A tryptophan on a loop, flanked by aliphatic and charged side chains, marks this site on a DUF559 domain-containing protein from Eggerthellaceae. A 65-residue minibinder lays its second and third helices against that loop and a neighbouring target helix.

Target sequence: MAMLISGRSALRHIRNERSQRAFPPRTNLRAMPNRFSPPTVSQIDAAQKLLGCRNQPVHCIVSRREDRRKHPDVICHVKSSALARGSFFHHDAELCVSSPEAVFLQIHHSASDIEAIAVGFELCGTYIRVSDEHVIYGIPPVSSVVKIRSYLRRCQHERHAARALRNLDFVCEHSNSIRETALALYLSLPMSRGGAGLPKPILNKSIDVSKLTGVAWREDLRWTDIGWPGLNIGVEYDSDEFHSNPEKLAQDARRRTLLQAAGCEVIVVTNDQFRRISELDKVVKAIYRGMGKYQRCRARGFRLKQAALHKELLRLGR

Starting binder: SETERRIRAQEAEVEQPLTEAEARALLRDAVLLLKEVEAQGGNPDYVDRLQITRYKVAFKLMAMQ

Computed backbone of the complex, before any changes:
């Protein structure tokens, strides 16, 4: 019987496959309820080779408590109930890997809410976080909020399913970078979680002109990195990483000028501004002013929650 | 000129309330006029104004979704 690689180990595999643009179309068949037996030593070794990592145990799922294997290179998680459709795919005859949707649920076992939400952004976005210090960009999404929600609704009896559904409500699709994810969360999480309390944004919205008009046209109309439908304000993250590309810099400047001329206020946030809460306070105030609103009164303890969130978001963007 | 008059007409139209069908038609008309302007040497004032109109129409279409 195949070993089912799960949780953070499955996430690592998904990231590895995405980085090589080799993540195959999934043919998920429910193998069988409660049929993941103890992993063999050969399977544990194969999983370590697949993951390219031997300094951490491999997380896997087994069907029953007696199916656990005590081995330094594996951590077995018991799932006694039947796995929902879409829980995994076959890598080969010996190894199965949890799907992106199942991984979103499974990481809630050990991840903070912010870390879990950030994984959701990544699965639905165009980047992968290979490590705390290494992010790869320009990678197609492997999931969507609709797909993850559909999976979670099939798993409502599962531990953490309700928490995962609540966290999914904060996930935005189409984030192009971990820095955009961090900024979007800082702006849109409720003040009870230390966020700025802004409405949930849409990220990197574009309009397919050819599709909408039936006229062949060479380019989509691109909005801001972070925007709000029905509001003439948007936010962009100006990362130092892209300053070395003069053509992109010129294109971004022209797009911002056109957006402003069309009546959209564009607020730019730099790395230096993001690192400092005092600078972010000014940015948040400017966004609220551009919306014609004032931020709600801050409850007792907000500053502690804000600082804790900010610190966690800086850790994401390393 | 006739091109200037057409651009001004589109600029006036985008400031009015539009149905989704009207907004799609205006976006189509702005794209066609932009192609025509580009074929005639790409007058930079005309290009910029048509691009601005396209963005304004796009804002309306996004708000309808």
């Amino acid at each position: 019987m195949a070993m089912l690689i799960s949780g953070r180990s499955a996430l690592r595999h998904i990231r590895n496959e995405r980085s090589q643009r080799a993540f195959p179309p999934r043919t998920n068949l429910r193998a069988m309820p409660n049929r993941f037996s103890p992993p063999t030593v050969s399977q544990i070794d194969a999983a370590q080779k697949l993951l390219g990592c031997r300094n951490q145990p491999v997380h896997c799922i087994v069907s029953r408590r007696e199916d656990r294997r005590k081995h330094p290179d594996v951590i077995c998680h018991v799932k006694s109930s039947a796995l929902a459709r879409g829980s995994f795919f076959h890598h080969d005859a010996e190894l199965c890997v949890s799907s992106p949707e199942a991984v979103f649920l499974q990481i809630h076992h050990s991840a903070s809410d912010i870390e879990a939400i950030a994984v959701g952004f990544e699965l639905c976005g165009t980047y992968i976080r290979v490590s705390d210090e290494h992010v790869i960009y320009g990678i197609p999404p492997v999931s969507s909020v609709v797909k993850i929600r559909s999976y979670l609704r099939r798993c409502q009896h599962e531990r953490h399913a309700a928490r995962a559904l609540r966290n999914l409500d904060f996930v935005c699709e189409h984030s192009n970078s971990i820095r955009e994810t961090a900024l979007a969360l800082y702006l849109s999480l409720p003040m009870s979680r230390g966020g700025a309390g802004l409405p949930k944004p849409i990220l990197n919205k574009s309009i397919d002109v050819s599709k909408l008009t039936g006229v062949a046209w060479r380019e989509d109309l691109r909005w801001t990195d972070i925007g709000w439908p029905g509001l003439n304000i948007g936010v962009e993250y100006d990362s130092d990483e892209f300053h070395s590309n003069p053509e992109k810099l010129a294109q971004d400047a022209r797009r911002r000028t056109l957006l402003q001329a069309a009546g959209c206020e564009v607020i730019v946030v730099t790395n230096d501004q993001f690192r400092r809460i005092s600078e972010l306070d000014k940015v948040v105030k400017a966004i609220y002013r551009g919306m014609g609103k004032y931020q709600r009164c801050r409850a007792r303890g907000f500053r502690l929650k804000q600082a804790a969130l900010h610190k966690e978001l800086l850790r994401l963007g390393r | 000129s006739e091109t200037e008059r057409r651009i001004r007409a589109q600029e006036a139209e985008v400031e009015q309330p539009l149905t989704e069908a009207e907004a799609r038609a205006l976006l189509r008309d702005a794209v066609l006029l932009l192609k025509e302007v580009e074929a005639q040497g790409g007058n930079p004032d005309y290009v910029d104004r048509l691009q601005i109109t396209r963005y304004k129409v796009a804002f309306k279409l996004m708000a309808m979704q």

All structures and outcomes here are computed predictions of the interface, not measurements. Residues numbered above 200 are the target's, and the rest are the binder's. Each variant is compared with its parent, the best design so far.

## Variant 1

Leu27 touches Thr213, Ala58 grazes Ile207 and Leu221, and Phe59 rests against Trp223, Leu259, Ala262 and Cys264. Is L27I+A58D+F59M predicted to be favourable or unfavourable for binding?

Neither; it looks neutral, and the parent stays. Ile27 moves to Leu212, Asp58 meets Ile207 and Trp223, and Met59 loses Leu259. Gains and losses may cancel.

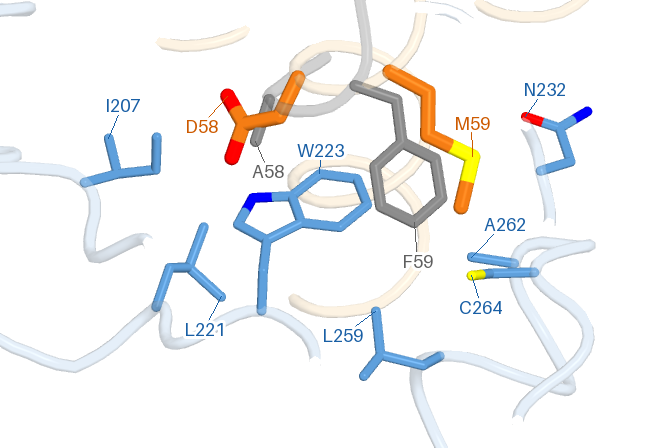
F59M and A58D near Ile207, Trp223 and Leu259, with old side chains gray, new ones orange and target residues blue. In every panel, a dashed line is a polar contact in that particular model; a bond that most other predictions lack is treated as absent in the text.

## Variant 2

Leu27 lies on Thr213, Ile52 on Ala261 and Ala262, and Phe59 in the Trp223 patch. How would L27Y+I52F+F59Y change engagement with the target?

It weakens predicted engagement. Tyr27 adds Val209 and Val215, Phe52 moves to Leu258, and Tyr59 hydrogen-bonds to the Arg222 backbone. The binder shifts, perhaps to accommodate the larger side chains, and Lys35 loses its bond to Ala216.

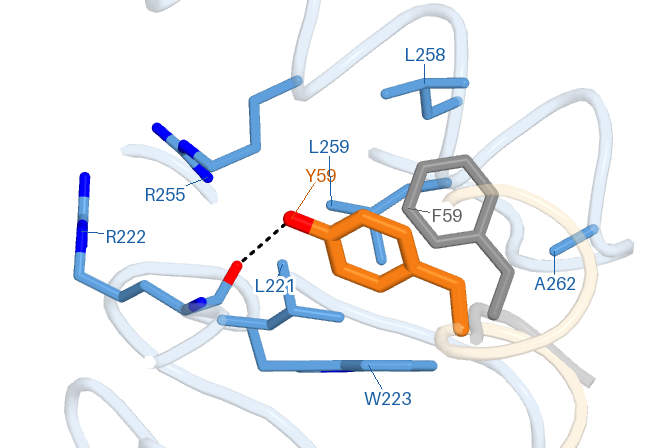
F59Y near Arg222, Trp223 and Leu259, with the old binder overlaid on the new pose.

## Variant 3

Arg54, on the third helix, lies against Trp217 and Leu221. How should R54M rank against the parent in predicted binding?

Far above it, and this becomes the parent. Met54 keeps both partners, while Gln51 gains a hydrogen bond to Arg254. Methionine probably suits this hydrophobic spot because it offers reach and flexibility without a charge to bury.

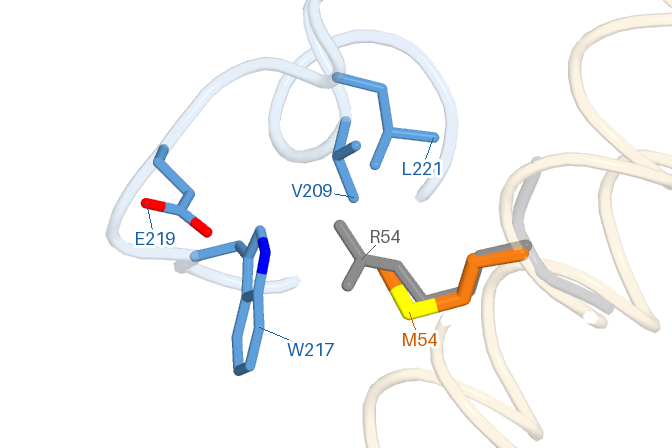
R54M beside Trp217 and Leu221.

## Variant 4

Lys35 touches Trp217 and hydrogen-bonds to the Ala216 backbone, while Asp45 and Thr53 have no lasting target contact. Is binding preserved in K35Q+D45Y+T53I?

Yes, predicted binding is essentially preserved, and the parent is retained. Gln35 reproduces both lysine contacts, suggesting that a neutral hydrogen-bond donor suffices. Tyr45 and Ile53 remain off the interface.

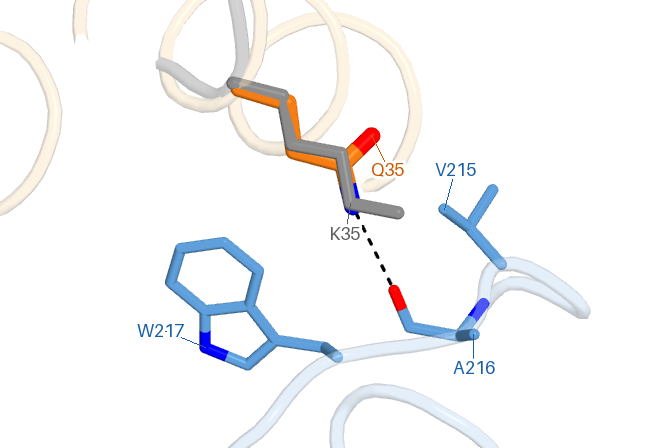
K35Q beside Ala216 and Trp217.

## Variant 5

Glu38 forms a salt bridge with Arg218, Ile52 touches Ala261 and Ala262, and Met54 meets Trp217 and Leu221. Could E38M+I52L+M54F cost the binder some grip?

Yes, the modelled grip loosens greatly. Phe54 adds Val209, but Met38 leaves Arg218, Leu52 loses Ala262, and Asp48 parts from Arg254. The broken salt bridges are a plausible cause, though the rigid ring may also contribute.

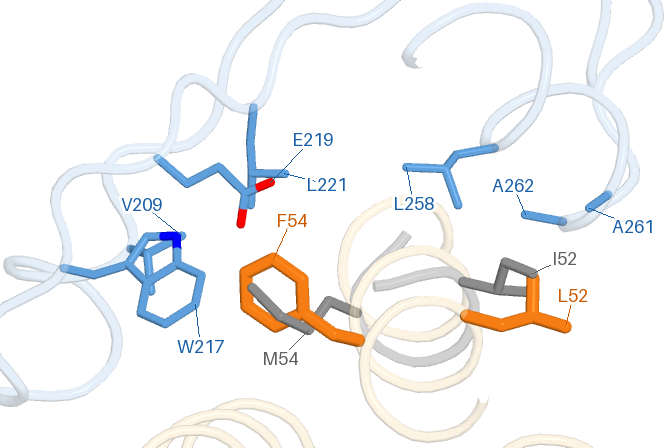
M54F and I52L among Trp217, Leu221, Ala261 and Ala262.

## Variant 6

Leu27 touches Leu212 and Thr213, and Glu38 pairs with Arg218. Tyr55 nestles among Leu221, Leu258 and Leu259, hydrogen-bonding to the Arg222 backbone. Is L27P+E38H+Y55D favourable or unfavourable for binding?

Strongly unfavourable, by prediction. The binder repositions, Pro27 meets Thr213 and Val215, His38 disengages, and Asp55 loses Leu259 and the backbone bond. A charge among leucines and a proline within a helix are both likely liabilities.

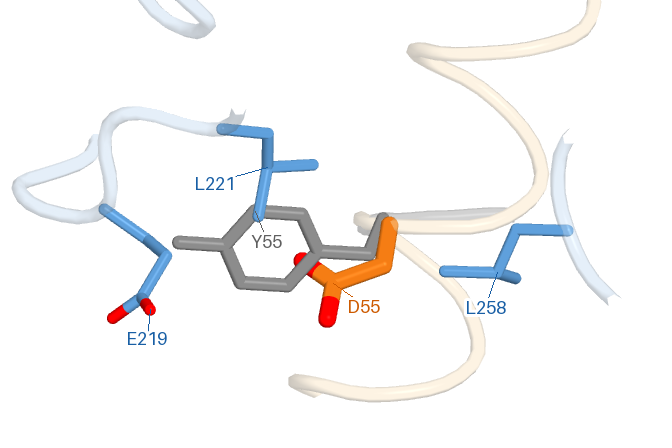
Y55D near Leu221 and Leu258, with the old binder overlaid on the new pose.

## Variant 7

Leu27 rests on Leu212 and Thr213, Gln51 bonds to Arg254 and touches Leu258, and Met62 meets Lys205, Ile207 and Trp223. How would L27F+Q51Y+M62Y change engagement?

It strengthens predicted engagement, and all three mutations carry forward. Phe27 adds Val209 and Leu221. Tyr51 hydrogen-bonds to Glu219 and lies on Leu221 and Leu258, while Tyr62 reaches Ile202, Lys205, Pro229 and Gly230. The rings may cover the surface more fully, but none can be credited alone.

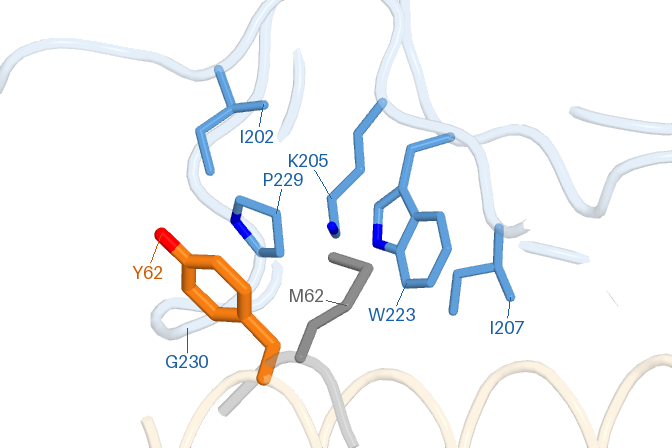
M62Y among Ile202, Lys205, Trp223 and Pro229.

## Variant 8

Lys35 bonds to Ala216 and touches Trp217. Tyr51 and Tyr55 cover target leucines and bond to Glu219 and Arg222, respectively. Where should K35R+Y51H+Y55L rank against the parent?

Far below it in predicted binding. Arg35 keeps Ala216 but loses Trp217, His51 retains only Leu258, and Leu55 stays among the leucines without a hydrogen bond. Losing the tyrosines' combination of packing and polar anchoring probably matters.

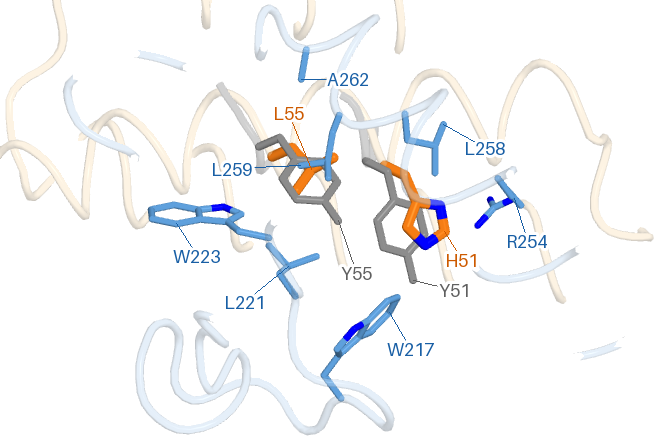
Y55L and Y51H near Leu221, Leu258 and Leu259.

## Variant 9

Along the second helix, Arg28 touches Thr213 and Val215, Lys35 engages Ala216 and Trp217, and Glu38 pairs with Arg218. Does R28E+K35E+E38G preserve binding?

No, predicted binding is reduced. Glu28 keeps only Val215, Glu35 keeps only Trp217, and Gly38 has no partner. Glutamate cannot donate the backbone hydrogen bond and glycine cannot form the salt bridge, which may explain the decline.

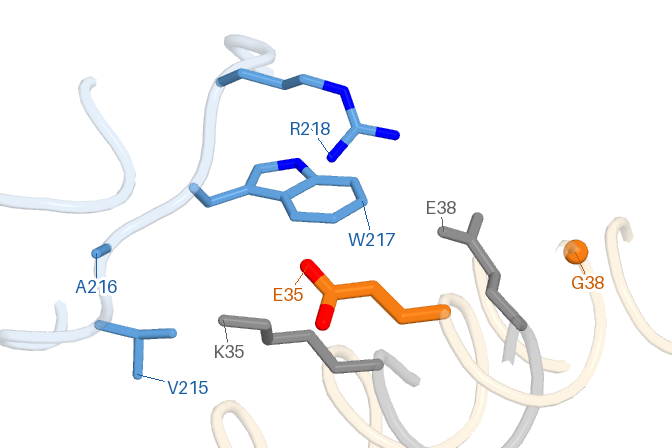
K35E and E38G beside Ala216, Trp217 and Arg218.

## Variant 10

Leu34 leans on Trp217, Glu38 pairs with Arg218, and Lys56 touches Ala262. Could L34N+E38D+K56Y cost some grip on the target?

Yes, the computed grip loosens. Each new residue keeps its predecessor's partner, and only Tyr62's contact with Gly230 disappears, so the contacts explain little. Polar asparagine may be a poorer neighbour for tryptophan.

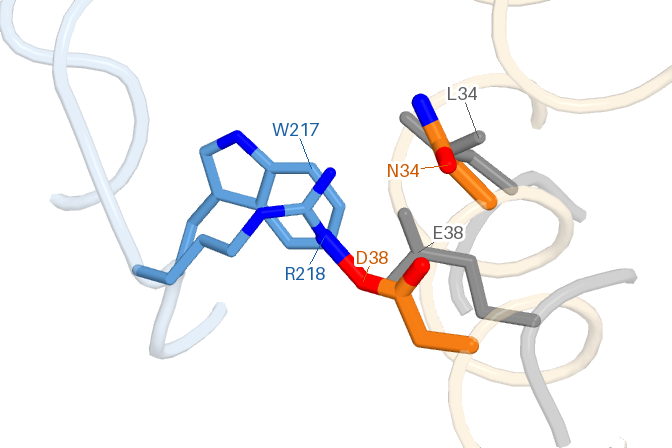
E38D and L34N beside Trp217 and Arg218.

## Variant 11

In the current parent, Met54 sits against Leu221. Is M54A favourable or unfavourable for binding?

The prediction is unfavourable. Ala54 scarcely reaches Leu221, Phe27 loses Val209, and Tyr62 loses Gly230. This lone mutation suggests that being uncharged is not enough at position 54, where the side chain also needs to fill space.

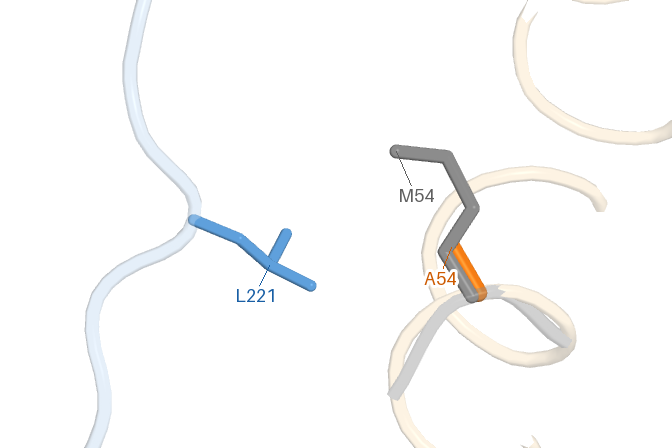
M54A beside Leu221.

## Variant 12

Phe27 spans Val209, Leu212, Thr213 and Leu221, Leu32 touches Val215, and Glu38 pairs with Arg218. What would F27V+L32Y+E38A do to engagement?

It sharply weakens predicted engagement. None of the new residues holds a stable target contact, and Val31 trades Val209 and Trp217 for Thr213. The second helix seems to lose much of its footing on the loop.

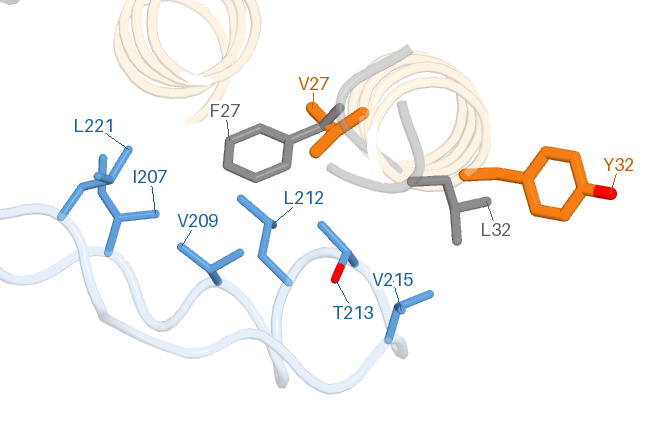
F27V and L32Y near Val209, Leu212, Thr213 and Val215.

## Variant 13

Glu38 pairs with Arg218, Asp48 pairs with Arg254 and touches Leu258, and Leu61 brushes Leu212. How should E38D+D48E+L61R rank against the parent?

Below it in expected binding. Asp38 keeps its salt bridge and adds Trp217, but Glu48 loses Arg254, Arg61 finds no partner, and Val31 leaves Trp217. Side-chain length may matter as well as charge, although no single mutation is isolated.

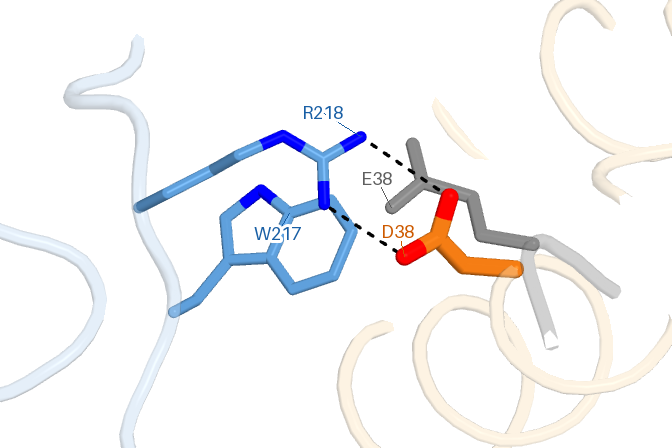
E38D beside Trp217 and Arg218.

## Variant 14

Arg28 lies on Thr213 and Val215, Lys35 engages Ala216 and Trp217, and Met54 meets Leu221. Is binding preserved in R28E+K35L+M54S?

No, modelled binding falls. Glu28 keeps only Thr213, Leu35 touches Trp217 without bonding to Ala216, and Ser54 merely grazes Leu221. The missing donor and the short side chain at 54 are both plausible causes.

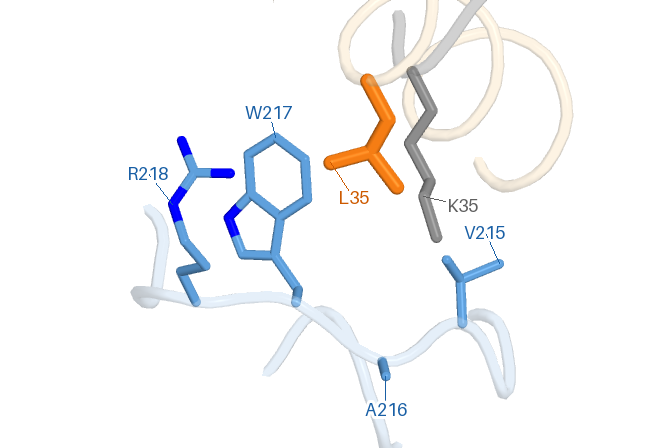
K35L beside Ala216 and Trp217.

## What the target wants

The best design is variant 7, which carries L27F+Q51Y+R54M+M62Y relative to the start. It ranks far above the starting binder in predicted binding, and its interface is modelled with confidence.

Final binder: SETERRIRAQEAEVEQPLTEAEARALFRDAVLLLKEVEAQGGNPDYVDRLYITMYKVAFKLYAMQ

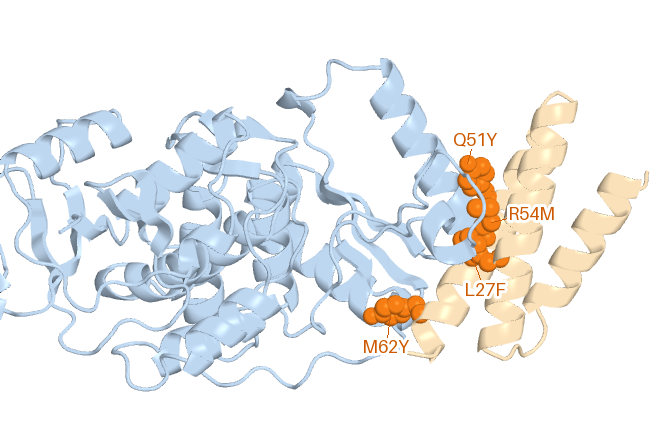
The whole final complex, with the target pale blue, the binder pale orange and side chains that differ from the start as orange spheres.

The predictions most clearly favour a long, flexible, nonpolar side chain at binder position 54, against Leu221: methionine outperforms both arginine and alanine in single mutations.

Other preferences are inferred from combined mutations. The predictions favour Phe27 on the loop's aliphatic patch, Tyr62 near Pro229, and tyrosines at 51 and 55 that cover leucines while bonding to Glu219 and the Arg222 backbone. Nonpolar residues at 31 and 34 appear to suit Trp217, as one at 59 suits the Trp223 patch. Around this core, the favoured arrangement has a hydrogen-bond donor at 35, Glu38 facing Arg218, and Asp48 facing Arg254.

The changes to avoid, on these predictions, are shrinking 27 or 54, replacing Tyr55, putting proline in the second helix, enlarging 52 and 59 together, and removing the salt bridges or backbone hydrogen bonds.